The target is an antirestriction protein from Alcaligenaceae, with the sequence: MLTGELAVYGWLDRLSEDYHGGYWHYYEIPGSFYMAPTGHDTLRIVWPLNWCNRTMSADAAGIVATLFALSELCQRPQGADLVDKYCALREFASVHAEASAILAAID

The starting binder is an antibody Fv, its heavy chain (HC) and light chain (LC) each numbered sequentially: VH: EVQLVESGGGLVQPGGSLRLSCAASEFTVSDYDMSWVRQAPGKGLEWVSVILSDGSTYYADSVKGRFTISRDSSKNTLYLQMNSLRAEDTAVYYCARDESFALMAYWGQGTLVTVSS VL: DIQMTQPPSPLFASVGDRVTITCRASQSIGRTLAWYQQKPGKAPKLLIYKASKLQSGVPSRFSGSGSETEFTLTISSLQPDDFATYYCQQSLYNTVTFGQGTKVEIK

Predicted starting complex, target first:
Amino acid sequence: MLTGELAVYGWLDRLSEDYHGGYWHYYEIPGSFYMAPTGHDTLRIVWPLNWCNRTMSADAAGIVATLFALSELCQRPQGADLVDKYCALREFASVHAEASAILAAID
Amino acid sequence: EVQLVESGGGLVQPGGSLRLSCAASEFTVSDYDMSWVRQAPGKGLEWVSVILSDGSTYYADSVKGRFTISRDSSKNTLYLQMNSLRAEDTAVYYCARDESFALMAYWGQGTLVTVSS
Amino acid sequence: DIQMTQPPSPLFASVGDRVTITCRASQSIGRTLAWYQQKPGKAPKLLIYKASKLQSGVPSRFSGSGSETEFTLTISSLQPDDFATYYCQQSLYNTVTFGQGTKVEIK
């Protein structure tokens, strides 16, 4: 298992009391990627540090979890390559149908 | 009250086939994730398979390629088709309704499958 | 695969005892852990989910704690109805695995 994938699963677990596990799909976007779970309609995302408490689709929650994971991994010595991936995914999120919820969660 | 009733267990020879049924009441099977879990005599629980509400199916490695989970909405029934049975498949088989992925809050009574010469 | 290990069975206890059952994951599973109770000849009963959340209808003497790789189910004052086998279960991603069970027997 790749360390990056494990970080994404772990972040969704931390961010959502509704997340109890699932099967995940990988999505490519221009310049980046994200992962999202299947089998959930919506997930509640709670992050006390930025006062986020939002319910969003599983697709949007996956983008949030992937952004948190990339942000964490970028800070490691081996993570400089991931800065471009983080920025591209954040840009993708800014034009997503649920952009308001996604951007609130990562602020 | 949610109820799940398994049937179709019995004695079968190695290499044989058997189809288990799980009749549901008080809810529609296609609205929930539904799982099969088995327990060999005197042993612990082993997850076998799940069919998600969207119809996607997943299997434990020990049964992949031999077992097929399915459902029939018109009969409100979950099925497990078991082919190429082996002695290690001997177990009580439970069906369960998952409240979320793998949170099996409602269980049937189980049906015994014995695979023996 | 994520393996779940419970201590050797049986665990002997008397009515009124505080009983602690442990469960260890082979890798971090965050808080995606559930506890089930099973009595002979009966189906399992869900007790705890998300490591510490009590399922509806479960007596408050049951509690769960832990995260990552180390988890505990506690029965604060053992009752006669609590002599049973207890299983932990992980569900972080993909497959589901159970511990081998810990049987609580009368001392």

All structures and outcomes described here are computational predictions, and none has been tested by experiment.

The first design makes the swap HC F101G in CDR-H3, removing a phenyl ring that lies against target G21 and G22. It outperforms the starting antibody in silico and becomes the current lead. The glycine itself only grazes the target, but its neighbour HC S100 gains a backbone hydrogen bond to target H20 and packing against H40, while LC R31 gains a salt bridge to target D13. The ring probably kept the loop from settling against this surface.

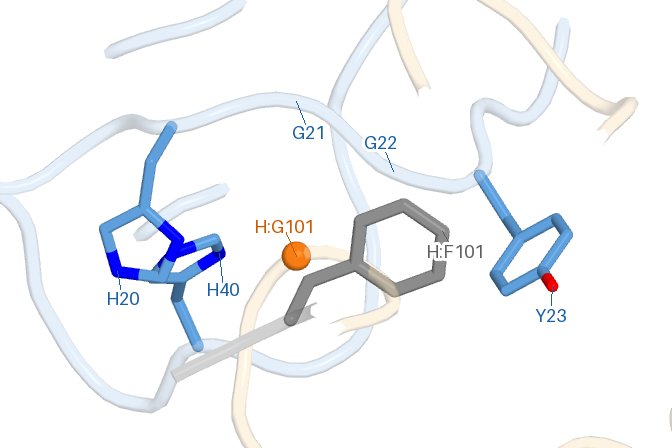
HC F101G is shown with target H20, G21, G22, Y23 and H40, with the old side chain in gray, the new residue in orange and the target residues in blue. These views use one predicted model apiece and draw its polar contacts as dashes; the text follows the consensus of the predictions, so the two can differ.

The next swap, LC G30F, falls in CDR-L1, where the glycine makes only faint contact with target D13. The design ranks better, and the swap is carried forward. The new ring rests on L6, Y9, G10 and D13 of a target helix. Since target G10 has no side chain, it plausibly leaves a shallow hollow in which an aromatic ring can bury nonpolar surface.

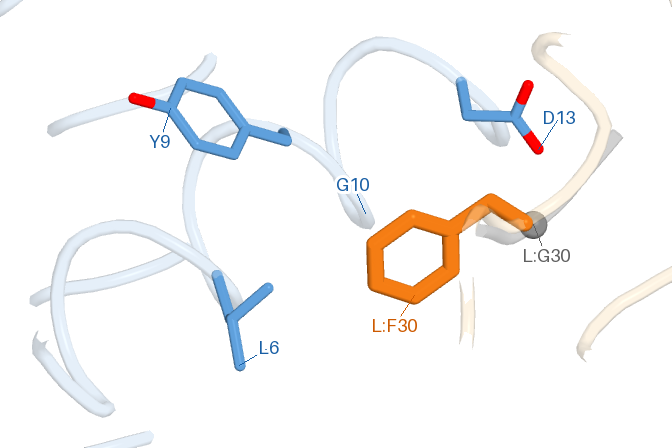
LC G30F is shown beside target L6, Y9, G10 and D13.

Three swaps then come together: HC D33E, LC K53F and LC S91D. In the current lead, HC D33 brushes target Y23 and T38, LC K53 forms a salt bridge with target E17, and LC S91 shares a backbone hydrogen bond with target G22. The combination is predicted to weaken binding and is dropped. HC E33 adds hydrogen bonds to target T38 and the G39 backbone, LC F53 touches target E17 without pairing its charge, and LC D91 keeps the backbone bond while lying against target G21. The lost ion pair or a partly buried carboxylate could be responsible, but their effects cannot be separated.

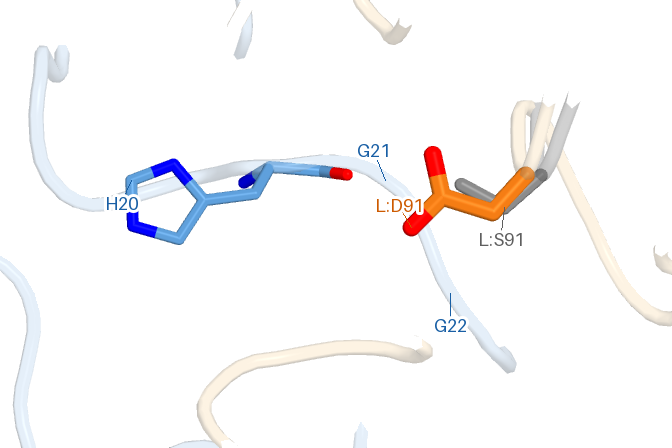
LC S91D is shown with target H20, G21 and G22.

In CDR-L3, LC Y93G removes a tyrosine that contacts target M1, Y9 and W24. The ranking hardly moves, so the current lead stands. Glycine retains only marginal contact, and LC N94 loses its backbone hydrogen bond to target G22. The tyrosine's packing appears to bring little net benefit.

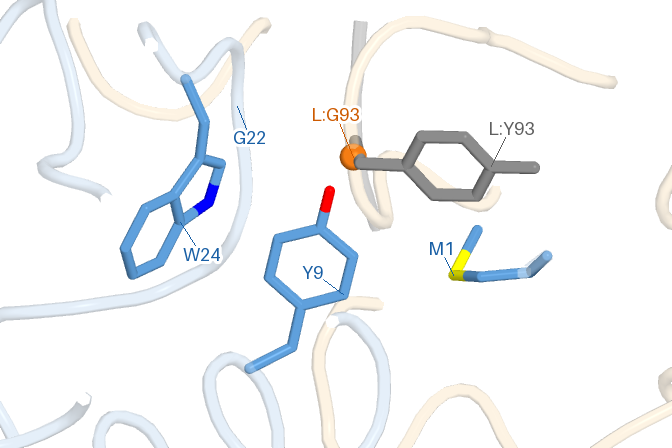
LC Y93G is shown near target M1, Y9, G22 and W24.

HC S56T alters a CDR-H2 serine just within reach of target H25. This design ranks about level with the current lead and is not retained. Threonine packs against the histidine, but the surface covered by an extra methyl group is probably too small to matter.

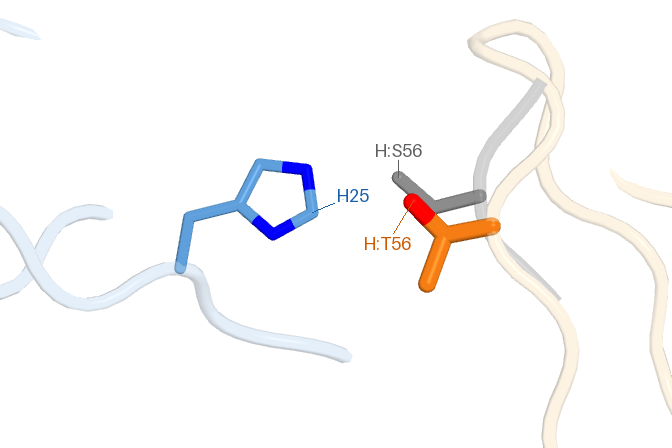
HC S56T is shown next to target H25.

HC S30D places a negative charge in CDR-H1, at a serine with no persistent target contact. Predicted binding is essentially unchanged, and the serine stays. The aspartate does not engage the target either, which is the likely explanation.

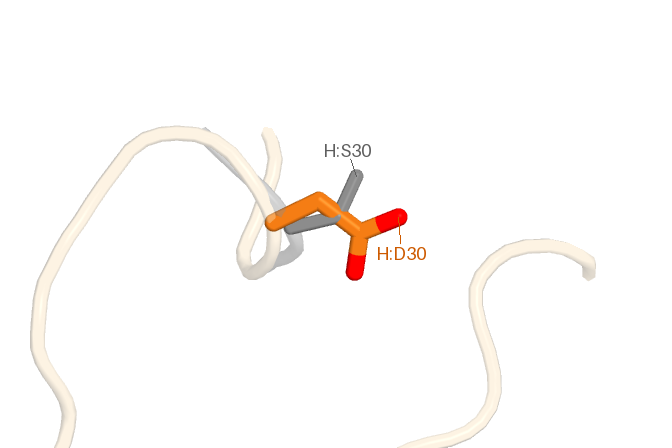
HC S30D is shown, with no target residue close enough to be drawn.

The following design combines HC S30D and LC Y93G with HC D98E. Of the outgoing residues, HC S30 is clear of the target, LC Y93 lies on target M1, Y9 and W24, and HC D98 in CDR-H3 scarcely reaches target Y23. Together the swaps outperform the current lead in silico, and all three are carried forward. HC E98, longer by a methylene group, both packs against target Y23 and hydrogen-bonds to it, whereas HC D30 and LC G93 make little or no contact. Elsewhere, LC V96 meets target Y23, HC S100 adds a hydrogen bond to target H20, and LC K50 gains a salt bridge to target E17, although hydrogen bonds to the target backbone at D13 and G22 are lost. The glutamate is a plausible contributor because the other swaps are neutral singly, but it is not tested alone and the gain may need the combination.

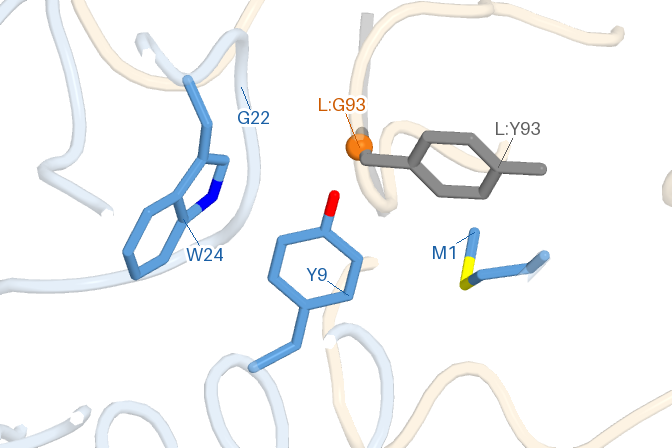
LC Y93G, one of the three swaps, is shown with target M1, Y9, G22 and W24.

LC R31P replaces a CDR-L1 arginine that forms salt bridges with target D13 and E17 and a hydrogen bond to the D13 backbone. The design ranks worse and is set aside. Proline merely rests against target D13, while LC T32 and LC K50 lose their packing on target Y19, and the lysine also loses its bond to the target S16 backbone. This acidic patch seems to call for a long, positively charged hydrogen-bond donor, and proline may also distort the loop.

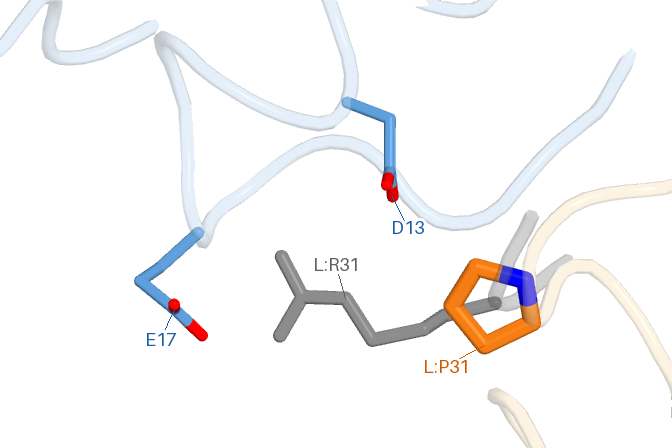
LC R31P is shown with target D13 and E17.

HC L103F exchanges a CDR-H3 leucine that sits against target H20 for phenylalanine. It underperforms in silico by a wide margin, so the leucine is kept. The ring still touches the histidine, but HC S100 loses its hydrogen bonds to target H20 and its contact with G39. The added bulk probably displaces the polar contacts around that histidine.

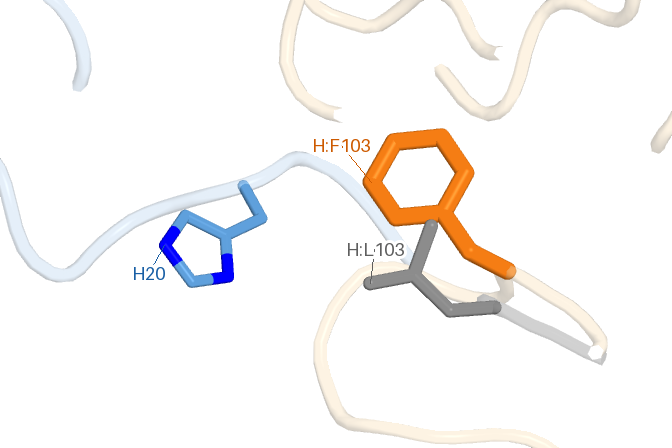
HC L103F is shown beside target H20.

At the edge of the interface, LC S28Y changes a CDR-L1 serine that skims target L6. No appreciable change in binding is predicted, and the swap is not adopted. Tyrosine makes no firmer contact than serine, suggesting that this position is too peripheral for a ring to help.

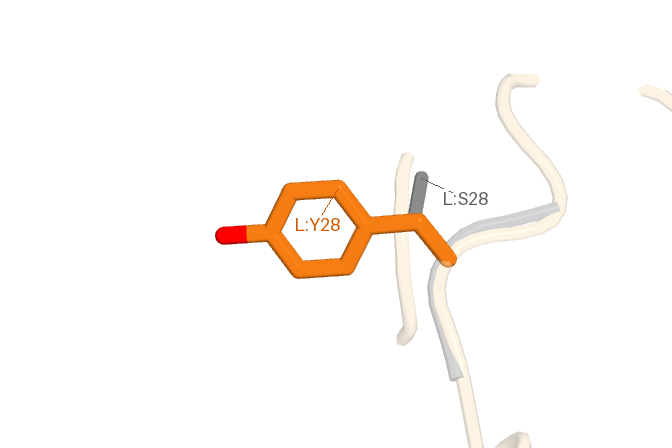
LC S28Y is shown, with no target residue near enough to appear.

HC L52H involves a CDR-H2 leucine in contact with target Y23 and T38. Predicted binding weakens, leaving the current lead in place. Histidine keeps the contact with target Y23 but gives up T38. HC W47 gains a hydrogen bond to target Y23 and LC N94 gains packing on target W24, yet HC S100 leaves target G39 and LC K50 loses its salt bridge to target E17 and its packing on Y19. An aliphatic side chain may fit here better than a polar ring, whose effects seem to spread across both chains.

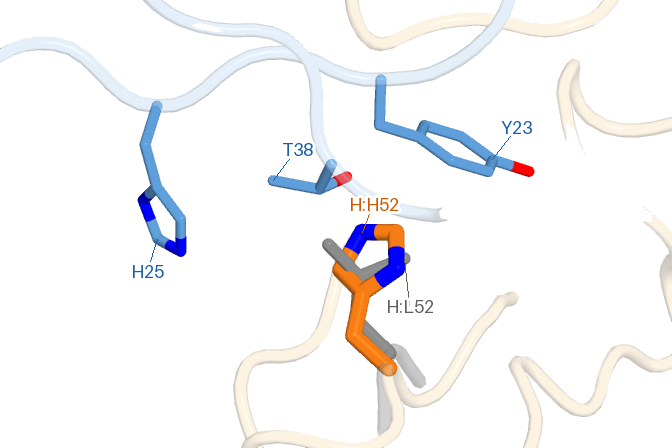
HC L52H is shown among target Y23, H25 and T38.

LC F30Y adds a hydroxyl to the ring covering target L6, Y9, G10 and D13. The two designs rank about equally, and phenylalanine remains. Tyrosine preserves the packing and adds a hydrogen bond to the target L6 backbone. The ring is thus likely to be what matters, with the new bond perhaps only repaying the cost of taking the hydroxyl out of water.

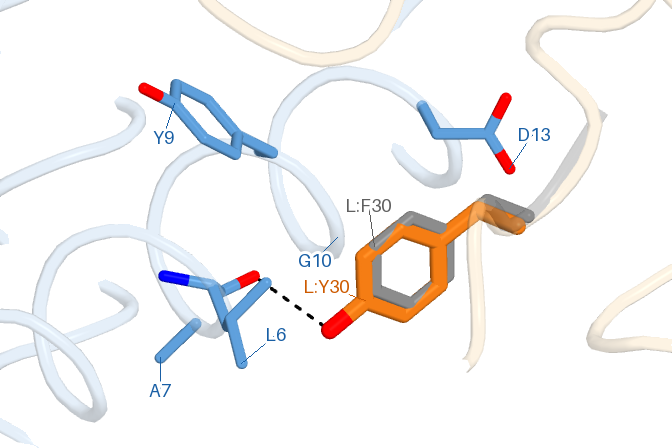
LC F30Y is shown against target L6, A7, Y9, G10 and D13.

Another design joins HC L103I, LC F30D and LC S91N. Beforehand, HC L103 touches target H20, LC F30 covers the target helix, and LC S91 bonds backbone to backbone with target G22. The set underperforms in silico and is discarded. HC I103 still meets target H20, and new hydrogen bonds run from LC N91 and LC G93 to the target backbone. However, LC D30 contacts only the like-charged target D13, while target H20 loses its bond to the HC S100 backbone and its contact with LC T32. A cost from removing the ring would agree with the other variants at LC position 30, though no single swap can be blamed.

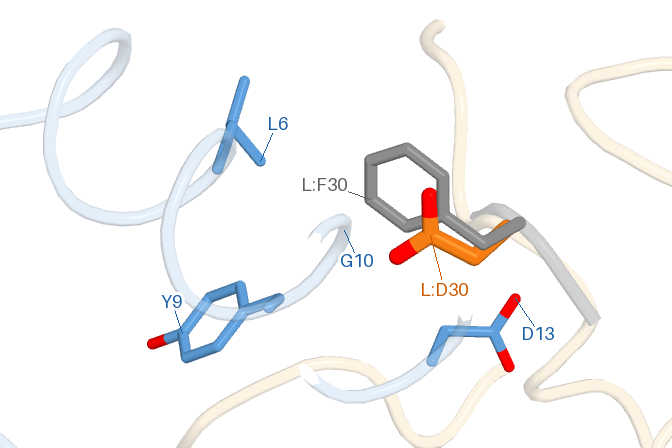
LC F30D is shown with target L6, Y9, G10 and D13.

HC S56G removes the serine side chain that lightly touches target H25. The result is on a par with the current lead, which is retained. Glycine has no lasting contact with the target. As glycine, serine and threonine rank alike, this position appears to contribute little.

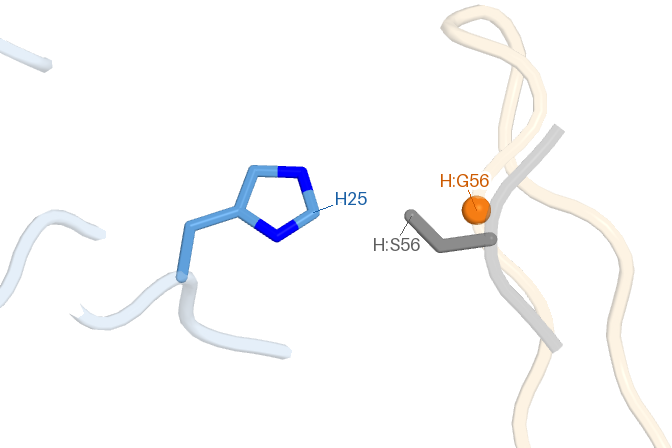
HC S56G is shown near target H25.

HC G101D puts a side chain on the CDR-H3 glycine that grazes target H20, G21 and G22. This design ranks worse and is not taken further. Aspartate hydrogen-bonds to target H20 and H40 and packs against them and G21, but HC S100 loses its own hydrogen bonds to target H20 and its contact with H40. Both phenylalanine and aspartate trail glycine here, which suggests that a side chain at this position competes with the neighbouring serine.

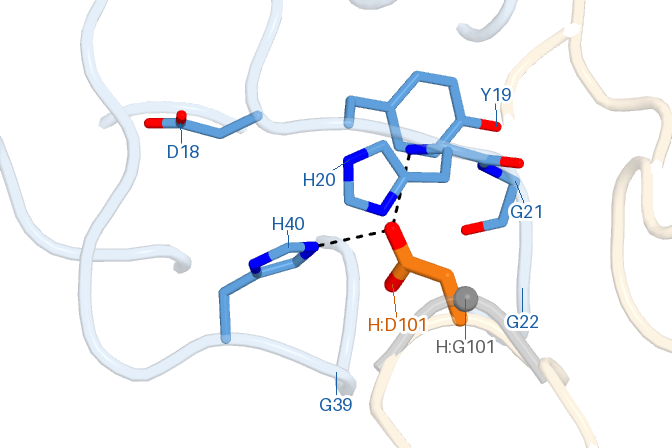
HC G101D is shown with target residues including H20, G21, G22 and H40.

HC D33V, HC S56N and HC L103P are introduced together. The original aspartate lies at the fringe of target Y23 and T38, the serine at the fringe of target H25, and the leucine against target H20. The swaps are predicted to weaken binding greatly, and none is kept. HC V33 packs against target Y23, HC N56 hydrogen-bonds to target H25, HC P103 still touches target H20, and HC G101 gains a backbone bond to target G39. Yet HC S100 loses a hydrogen bond to target H20 along with its packing on G39 and H40. Proline may reshape CDR-H3, although the accompanying swaps leave the cause uncertain.

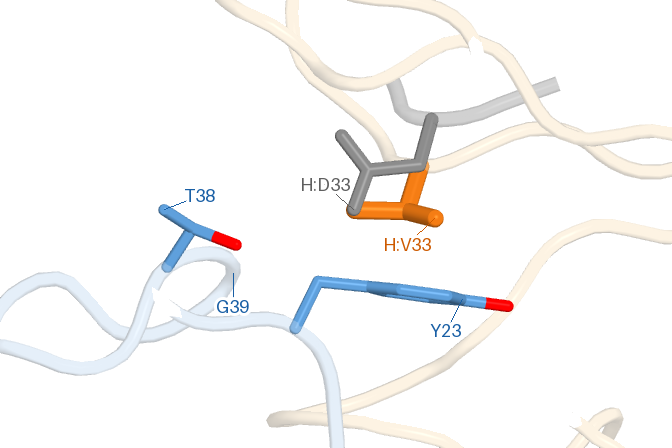
HC D33V is shown with target Y23, T38 and G39.

A further design carries HC E98Y, LC Q27M and LC Y49F. In the current lead, HC E98 hydrogen-bonds to target Y23, LC Q27 just reaches target L6, and the framework residue LC Y49 lies against target H20. The design ranks worse, so the current lead holds. HC Y98 touches target Y23 without the hydrogen bond, LC M27 packs against target L6, and LC F49 stays on target H20. The salt bridge from LC K50 to target E17 disappears, as does packing by HC S100 on target G39 and by HC A102 on target Y23. Losing the glutamate's bond is one possible cause, but this design does not isolate it.

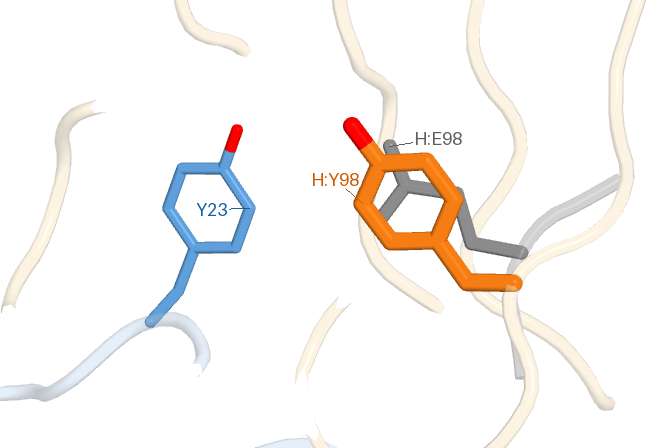
HC E98Y is shown beside target Y23.

The best design overall is the seventh, which carries HC S30D, HC D98E, HC F101G, LC G30F and LC Y93G. It ranks far better than the starting antibody, and its interface is predicted with confidence. Its sequence is: VH: EVQLVESGGGLVQPGGSLRLSCAASEFTVDDYDMSWVRQAPGKGLEWVSVILSDGSTYYADSVKGRFTISRDSSKNTLYLQMNSLRAEDTAVYYCAREESGALMAYWGQGTLVTVSS VL: DIQMTQPPSPLFASVGDRVTITCRASQSIFRTLAWYQQKPGKAPKLLIYKASKLQSGVPSRFSGSGSETEFTLTISSLQPDDFATYYCQQSLGNTVTFGQGTKVEIK

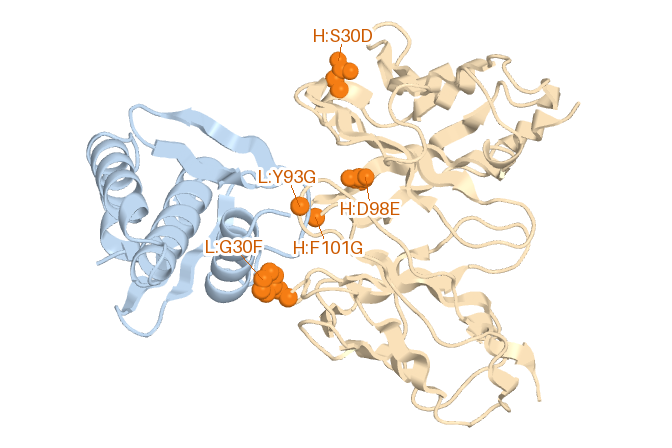
The final complex is shown with the target in pale blue, the binder in pale orange and the side chains that differ from the start as orange spheres.

The predictions favor a binder that covers the target helix from L6 to D13 while closely fitting the loop that bears H20 and Y23. The helix is best met by an aromatic ring at LC position 30, either phenylalanine or tyrosine. Target D13 and E17 pair with positive side chains, most clearly LC R31, supported by LC K50 and LC K53. Around target H20, the favored arrangement is glycine at HC position 101 and leucine at HC position 103, leaving HC S100 free to hydrogen-bond. Target Y23 is suited by the aliphatic HC L52 and, on less direct evidence, by a hydrogen-bond acceptor with the reach of HC E98. HC positions 30 and 56 and LC positions 28 and 93 are indifferent to the single swaps tried. The predictions argue against removing the positive charges facing the acidic patch, placing proline in the contact loops, or crowding CDR-H3 near target H20, even with a side chain that makes new contacts of its own.